# Designing a minibinder for ribosomal protein bS20

The target is the bacterial small ribosomal subunit protein bS20.

Target sequence: MPIIKSALKKQRVDKRRTSQNLLARGRLKTAVKEARANPGSESLKSLYSAMDRAVKHHLVNKGHAARLKSRVSKISKK

Starting binder sequence: SPEKELKSIIRENQRVADIFGMSFLETGSDEAFEKMIELKDYIDIFMDALAELSKEGDKEGLKIYVEEAKIVLEYFKKNQ

A model of the two together, with the target as the first chain:
Amino acid sequence: MPIIKSALKKQRVDKRRTSQNLLARGRLKTAVKEARANPGSESLKSLYSAMDRAVKHHLVNKGHAARLKSRVSKISKK
Amino acid sequence: SPEKELKSIIRENQRVADIFGMSFLETGSDEAFEKMIELKDYIDIFMDALAELSKEGDKEGLKIYVEEAKIVLEYFKKNQ
């Protein structure tokens, strides 16, 4: 990444977001892997919950999470 | 206008982030996940700048962020 003002500001944002971001990241990764391995209503429900937590902890914004949820729903429905 | 231009480039960055997100959902790729999150962090910075600088009518500030958003977009598109 070229050195630009936005990269320096991103670095400050990363420092401000704490171990909560790391936990939300782990939960989301695990939920996706479980939903892929064991598709069904329970794993989908857990994935939606992990996405909501990701929004709460500023990992993604509401708009992005909504788009991801839409894609998961389509993948889970045959 | 630089406001409309920054909005447009932010949307392009969001589309690229959505592609990484879909790759993550489809493959479970840790790399796709990390790129999605990194690009989403840049998008948040650009959206905050759009809101603040547009409110103040700071056209020069908006032009700076247009250029930075283009640099970020090009970088992540090459790594798609």
């Amino acid at each position: 990444m070229p050195i630009i003002k936005s990269a320096l500001k991103k670095q400050r944002v990363d420092k401000r977001r704490t171990s909560q971001n790391l936990l939300a990241r782990g939960r989301l990764k695990t939920a996706v892997k479980e939903a892929r391995a064991n598709p069904g209503s329970e794993s989908l429900k857990s994935l939606y919950s992990a996405m909501d937590r990701a929004v709460k902890h500023h990992l993604v914004n509401k708009g992005h999470a909504a788009r991801l949820k839409s894609r998961v729903s389509k993948i889970s429905k045959k | 206008s630089p406001e409309k231009e920054l909005k447009s480039i932010i949307r392009e960055n969001q589309r690229v982030a959505d592609i990484f997100g879909m790759s993550f959902l489809e493959t479970g790729s840790d790399e796709a996940f990390e790129k999605m999150i990194e690009l989403k962090d840049y998008i948040d910075i650009f959206m905050d700048a759009l809101a603040e600088l547009s409110k103040e009518g700071d056209k020069e500030g908006l032009k700076i962020y247009v250029e930075e958003a283009k640099i970020v977009l090009e970088y992540f598109k090459k790594n798609q």

All structures here, and every verdict on whether a mutation strengthens, weakens or maintains binding, are computed rather than measured.

## 1. T27D

T27D, in the binder's helix 1, leaves computed binding about the same. Both threonine and aspartate hydrogen bond to the target's R36 through their backbone, which probably explains why the side chain can be swapped. The starting sequence remains the working design, the one on which each mutant is built and against which it is compared.

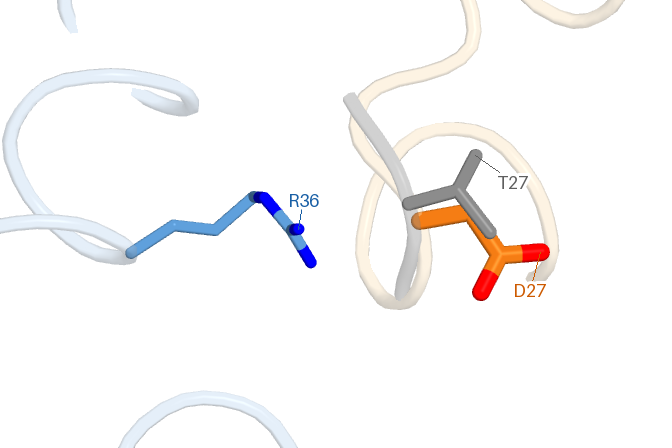
T27D beside target R36, with the old side chain in gray, the new one in orange and the target residue in blue. Here and below, any dashes link polar atoms that lie close in one sampled model; a bond that most other predictions lack is treated as absent in the text.

## 2. I45Q

In helix 2, I45Q is expected to reduce affinity. The isoleucine lies against the target's K9 and K10, whereas the mutant cannot be placed reliably on the target. Lysine has a long hydrocarbon stem beneath its charge, and a nonpolar neighbour may suit those stems better than an amide does. I45 stays.

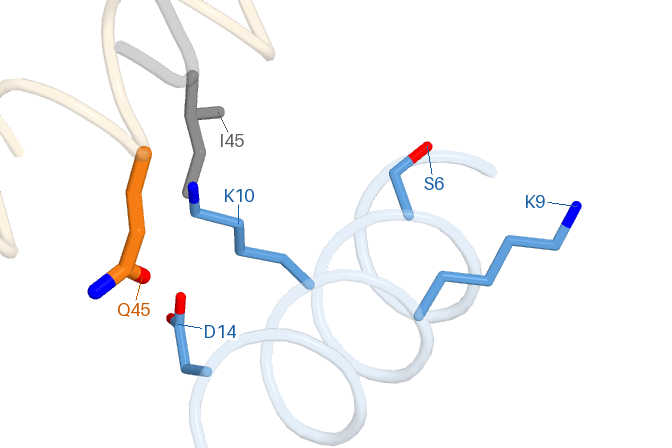
I45Q with target residues S6, K9, K10 and D14.

## 3. I71N

With I71N, in helix 3, the modelled interaction gets weaker. I71 rests on P2 and I4 near the target's N terminus. The mutant's docking is too uncertain to reveal new contacts, but a polar asparagine is plausibly a poor partner for this hydrophobic patch. The mutation is dropped.

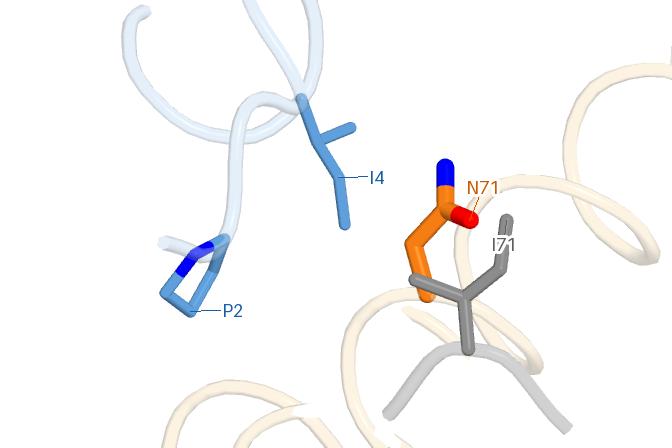
I71N next to the target's P2 and I4.

## 4. K40N

Computed binding goes up with K40N, in helix 2. The lysine contacts target L59 and V60 and hydrogen bonds to the backbone of H58, but it also holds a positive charge near the target's R17. Asparagine instead lies against target H64 and hydrogen bonds to it. Relief of charge repulsion and the new contact may both contribute. This mutant becomes the working design.

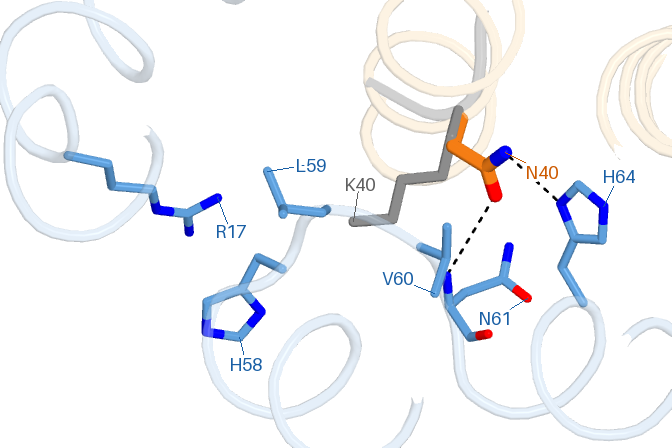
K40N among target residues R17, H58, L59, V60, N61 and H64.

## 5. I37Y

I37Y, also in helix 2, makes the modelled interaction much weaker. Isoleucine meets the target's L59, a natural hydrophobic pairing, and with tyrosine no dependable arrangement of the complex emerges. The large ring may simply not fit here. The working design keeps I37.

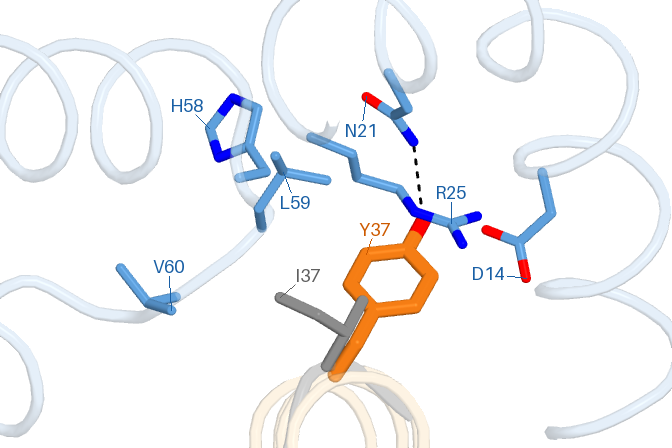
I37Y with the target's D14, N21, R25, H58, L59 and V60.

## 6. I43N

The helix 2 mutation I43N is expected to leave affinity about where it is. Isoleucine only grazes target N61, and asparagine has no lasting contact. Elsewhere, binder N40 stops packing against target H64 and binder D41 loses its salt bridge to target K10, with no evident cost. The mutation is not adopted.

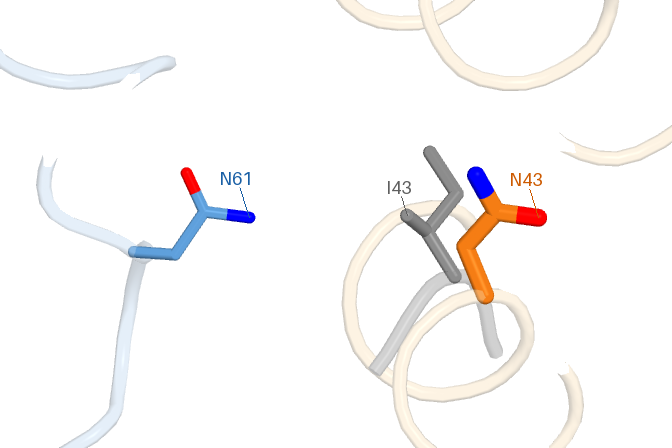
I43N near target N61.

## 7. F33M

F33M, in helix 2, is expected to enhance affinity. Methionine touches the same target residues as phenylalanine: R25, L28 and K29. Nearby, binder D30 gains packing with target K29, and binder I37 with target R25, while binder E34 loses its salt bridge to K29 and binder N40 its packing with target H64. A flexible chain may settle into this surface more easily than a rigid ring, though these mixed changes do not establish a cause. The working design now carries K40N + F33M.

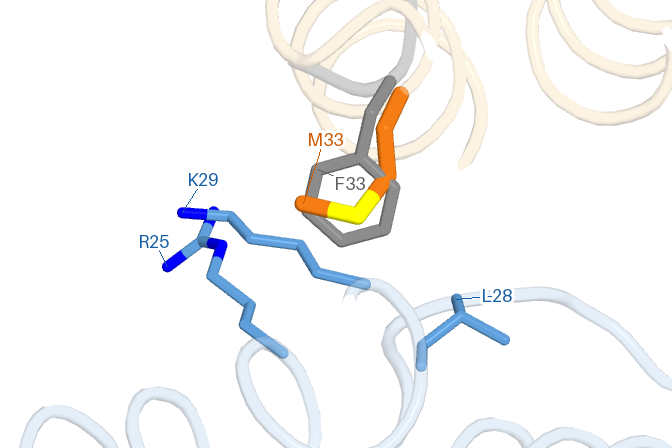
F33M with target residues R25, L28 and K29.

## 8. A51S

Computed binding holds steady with A51S. Neither alanine nor serine at this helix 2 position keeps any contact with the target, so the added hydroxyl appears to have nothing to offer the interface. A51 is retained.

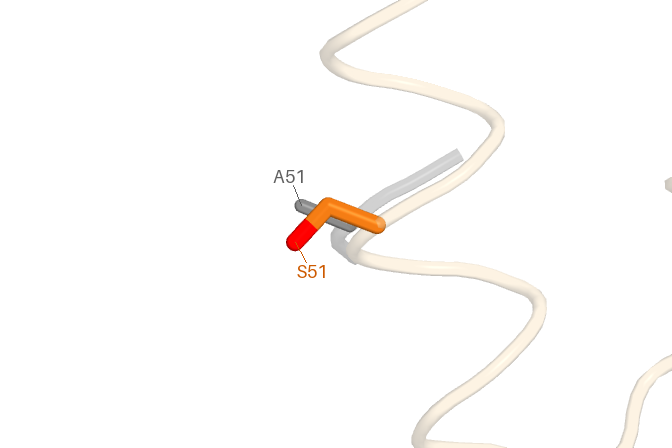
A51S, with no target residue close enough to be drawn.

## 9. G28Y

G28Y, in the loop between helices 1 and 2, sends computed binding sharply down. Glycine only brushes the target's V32, K33 and R36, while tyrosine presses against all of them and K29. However, binder D30 loses its packing with target K29 and its salt bridge to K33, and binder V72 leaves target M1. The loop may need glycine's small size or backbone freedom, and added contact is no guarantee of a better fit. G28 stays.

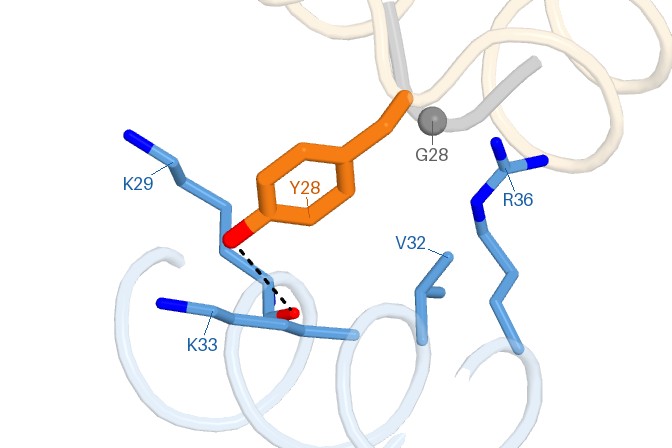
G28Y beside the target's K29, V32, K33 and R36.

## 10. N40Y

With N40Y, the modelled interaction is about as strong as before. In the working design, N40 now touches target V60 and hydrogen bonds to N61 and H64. Tyrosine lies against V60 and H64 and bonds to H64 through its backbone, while binder D18 shifts toward target R71. Since such different uncharged residues do equally well, the earlier gain may reflect removing lysine's charge or reaching H64, more than anything unique to asparagine. N40 is kept.

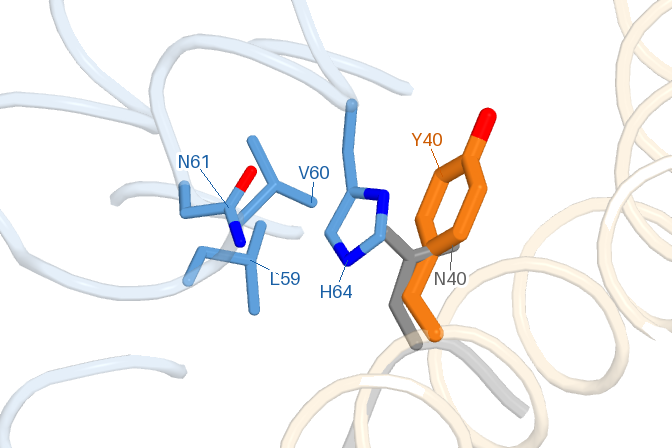
N40Y with target residues L59, V60, N61 and H64.

## 11. F46L

F46L, in helix 2, is expected to reduce affinity greatly. The phenyl ring reaches target S6, whereas leucine finds no stable partner. Among other shifts, binder Y42 also loses S6 and picks up target I4, and binder E38 moves from target K10 to M1. The ring may therefore help seat its neighbours on the target's N-terminal region. The mutation is discarded.

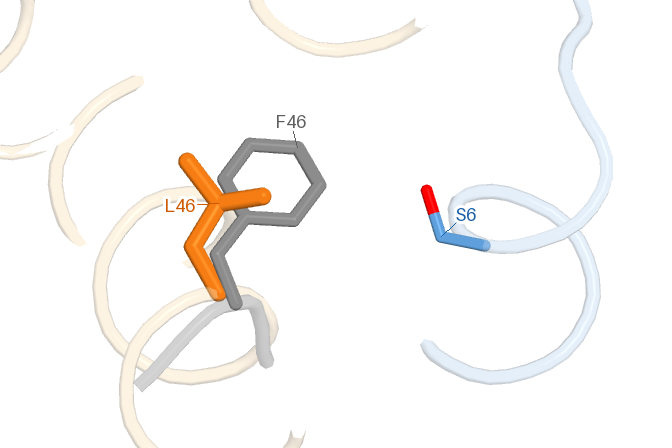
F46L next to target S6.

## 12. F76E

Little happens to computed binding with F76E, in helix 3. Phenylalanine sits against target M1, which glutamate only skims, so this hydrophobic contact seems dispensable. The salt bridge from binder D30 to target K33 also disappears, suggesting that its loss alone does not explain the result for G28Y. The working design is unchanged.

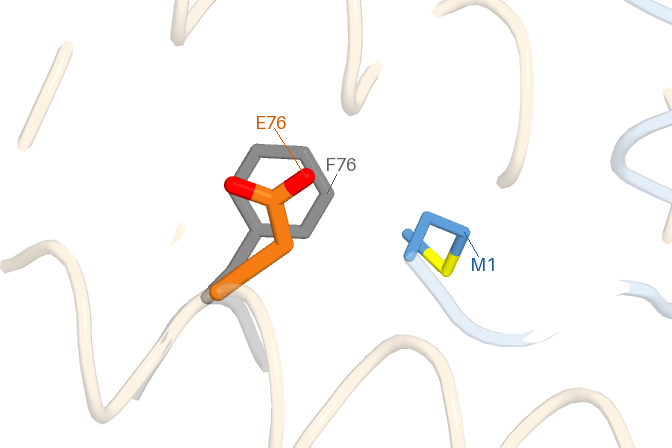
F76E beside the target's M1.

## 13. D18A

The modelled interaction gets far weaker with D18A, in helix 1. Aspartate hydrogen bonds to target H64 and lies against R67, forming a salt bridge with it. Alanine scarcely reaches either residue and has neither a charge nor a side-chain hydrogen bond acceptor. Losing this polar anchor is the likely cause, and D18 stays.

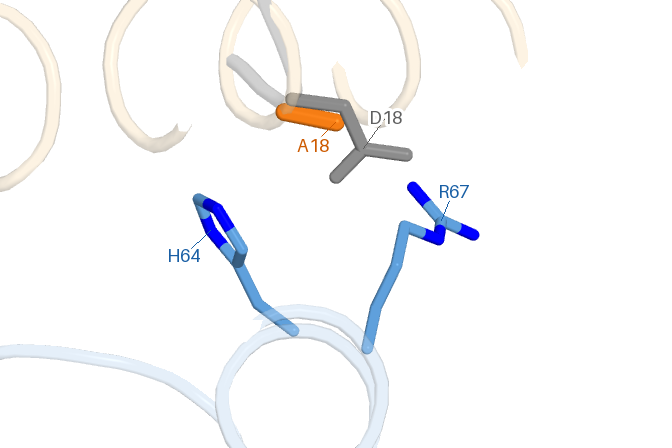
D18A with target residues H64 and R67.

## 14. Y42L

For Y42L, in helix 2, computed binding falls steeply. Tyrosine spreads across the target's M1, S6, A7 and K10, while leucine makes only glancing contact with A7 and Q11. The binder shifts on the target, and its E38 and D41 no longer lie against target K10. The broad aromatic side chain seems to position this part of the interface in a way that leucine cannot. Y42 is retained.

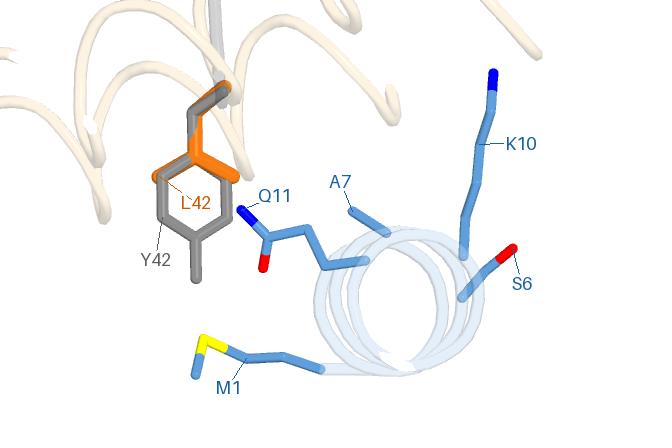
Y42L among the target's M1, S6, A7, K10 and Q11.

## 15. G21S

G21S, in helix 1, is expected to reduce affinity. Glycine lightly touches target H64 and L68, and serine contacts both more fully and hydrogen bonds to H64. Binder D44 also gains a hydrogen bond to target N61, although binder D30 loses its salt bridge to target K33. These contacts do not explain the decline; perhaps even a small side chain crowds the site. G21 stays.

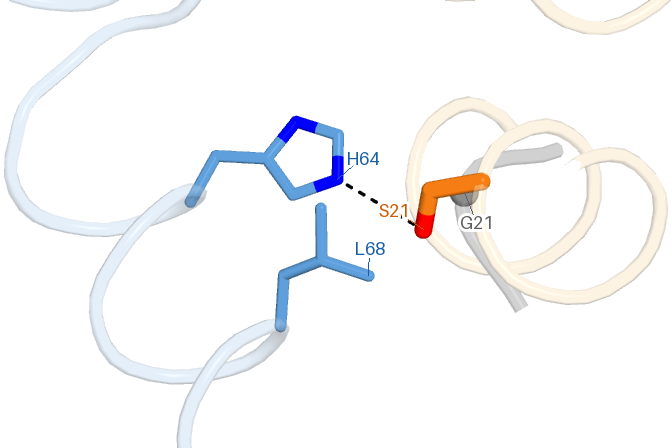
G21S near target residues H64 and L68.

## 16. M22D

With M22D, in helix 1, the modelled interaction gets stronger. Methionine rests against the target's R71, and aspartate preserves that contact while adding a salt bridge. Binder L25 also comes against R71, and binder N40 regains its packing with target H64. Matching the arginine's charge is the likeliest benefit. The working design becomes K40N + F33M + M22D.

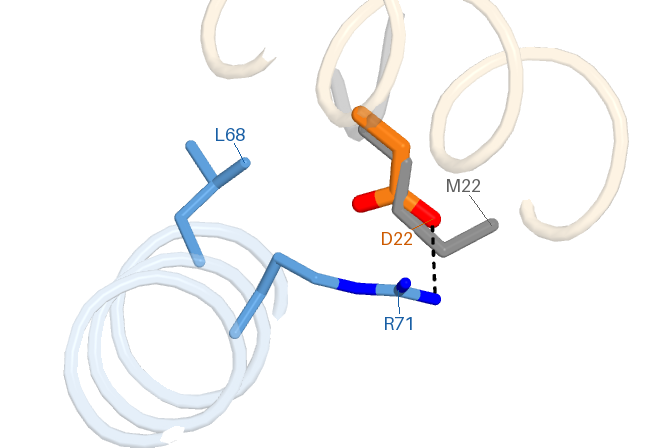
M22D with the target's L68 and R71.

## 17. E12A

E12A has no appreciable effect on predicted affinity. This helix 1 position makes no persistent contact with the target as either residue. A negative charge apparently adds little without a partner, even against so basic a protein. The mutation is not carried forward.

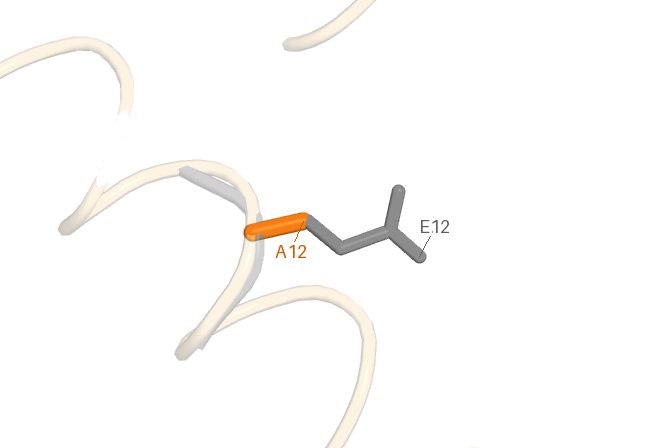
E12A, with no target residue near enough to show.

## 18. I37T

Computed binding stays roughly level with I37T. Isoleucine contacts target R25 and L59, and threonine keeps L59 while hydrogen bonding to R25. Binder M36 loses target V60, and binder D30 its salt bridge to target K33. Taken with I37Y, this suggests that compact size matters more here than strict hydrophobicity. I37 remains.

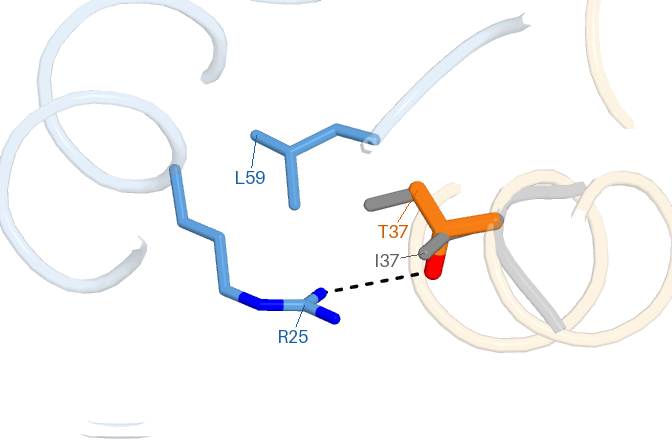
I37T beside target residues R25 and L59.

## 19. Q14E

Q14E, in helix 1, leaves the modelled interaction essentially unchanged. Glutamine and glutamate both sit at the fringe of target R67, and the new charge forms no salt bridge with it. Binder F76 loses contact with target M1, again without apparent cost. The mutation is left out.

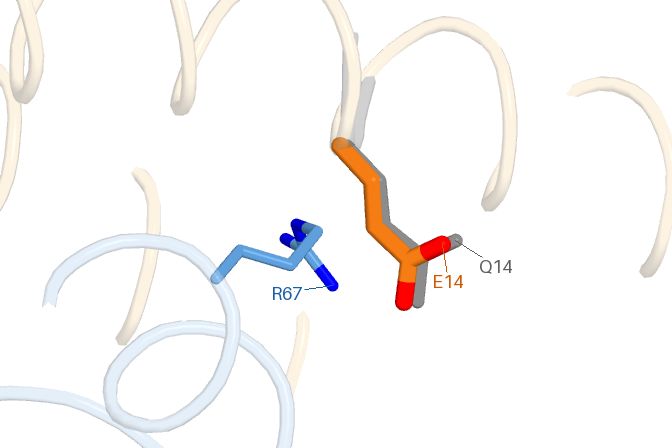
Q14E near the target's R67.

## The final design

The best design is K40N + F33M + M22D. Its computed binding is far stronger than that of the starting sequence, and its interface is predicted with confidence.

Final binder sequence: SPEKELKSIIRENQRVADIFGDSFLETGSDEAMEKMIELNDYIDIFMDALAELSKEGDKEGLKIYVEEAKIVLEYFKKNQ

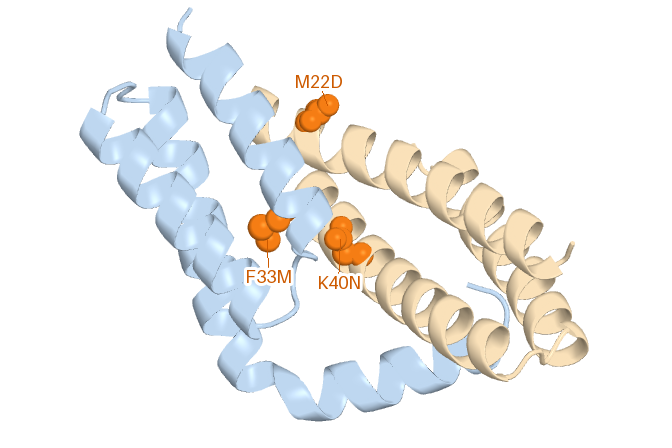
The whole final complex, with the target in pale blue, the binder in pale orange and the side chains that differ from the start as orange spheres.

## What bS20 wants from a binder

On helix 1, the predictions favor acidic side chains placed where they can pair with the target's arginines: binder D18 with target R67, and binder D22 with target R71. Charge at binder positions 12 and 14, where no salt bridge forms, makes little difference.

In the middle of the interface, they favor methionine over phenylalanine at binder position 33, against target R25, L28 and K29. Binder position 37 suits a compact residue, isoleucine or threonine, beside target L59. Binder position 40 suits an uncharged one, asparagine or tyrosine, beside target V60 and H64.

At the target's N-terminal end, the predictions favor aromatic and nonpolar packing. The binder's Y42 and F46 supply the rings, its I45 lies along target K9 and K10, and its I71 covers target P2 and I4.

The changes to avoid, by these predictions, are leucine in place of either ring, polar amides at binder positions 45 and 71, removal of the D18 carboxylate, a positive charge at 40 and a bulky ring at 37. The binder's G21 and G28 are also best kept, since the larger residues tried there touch more of the target yet lower computed binding.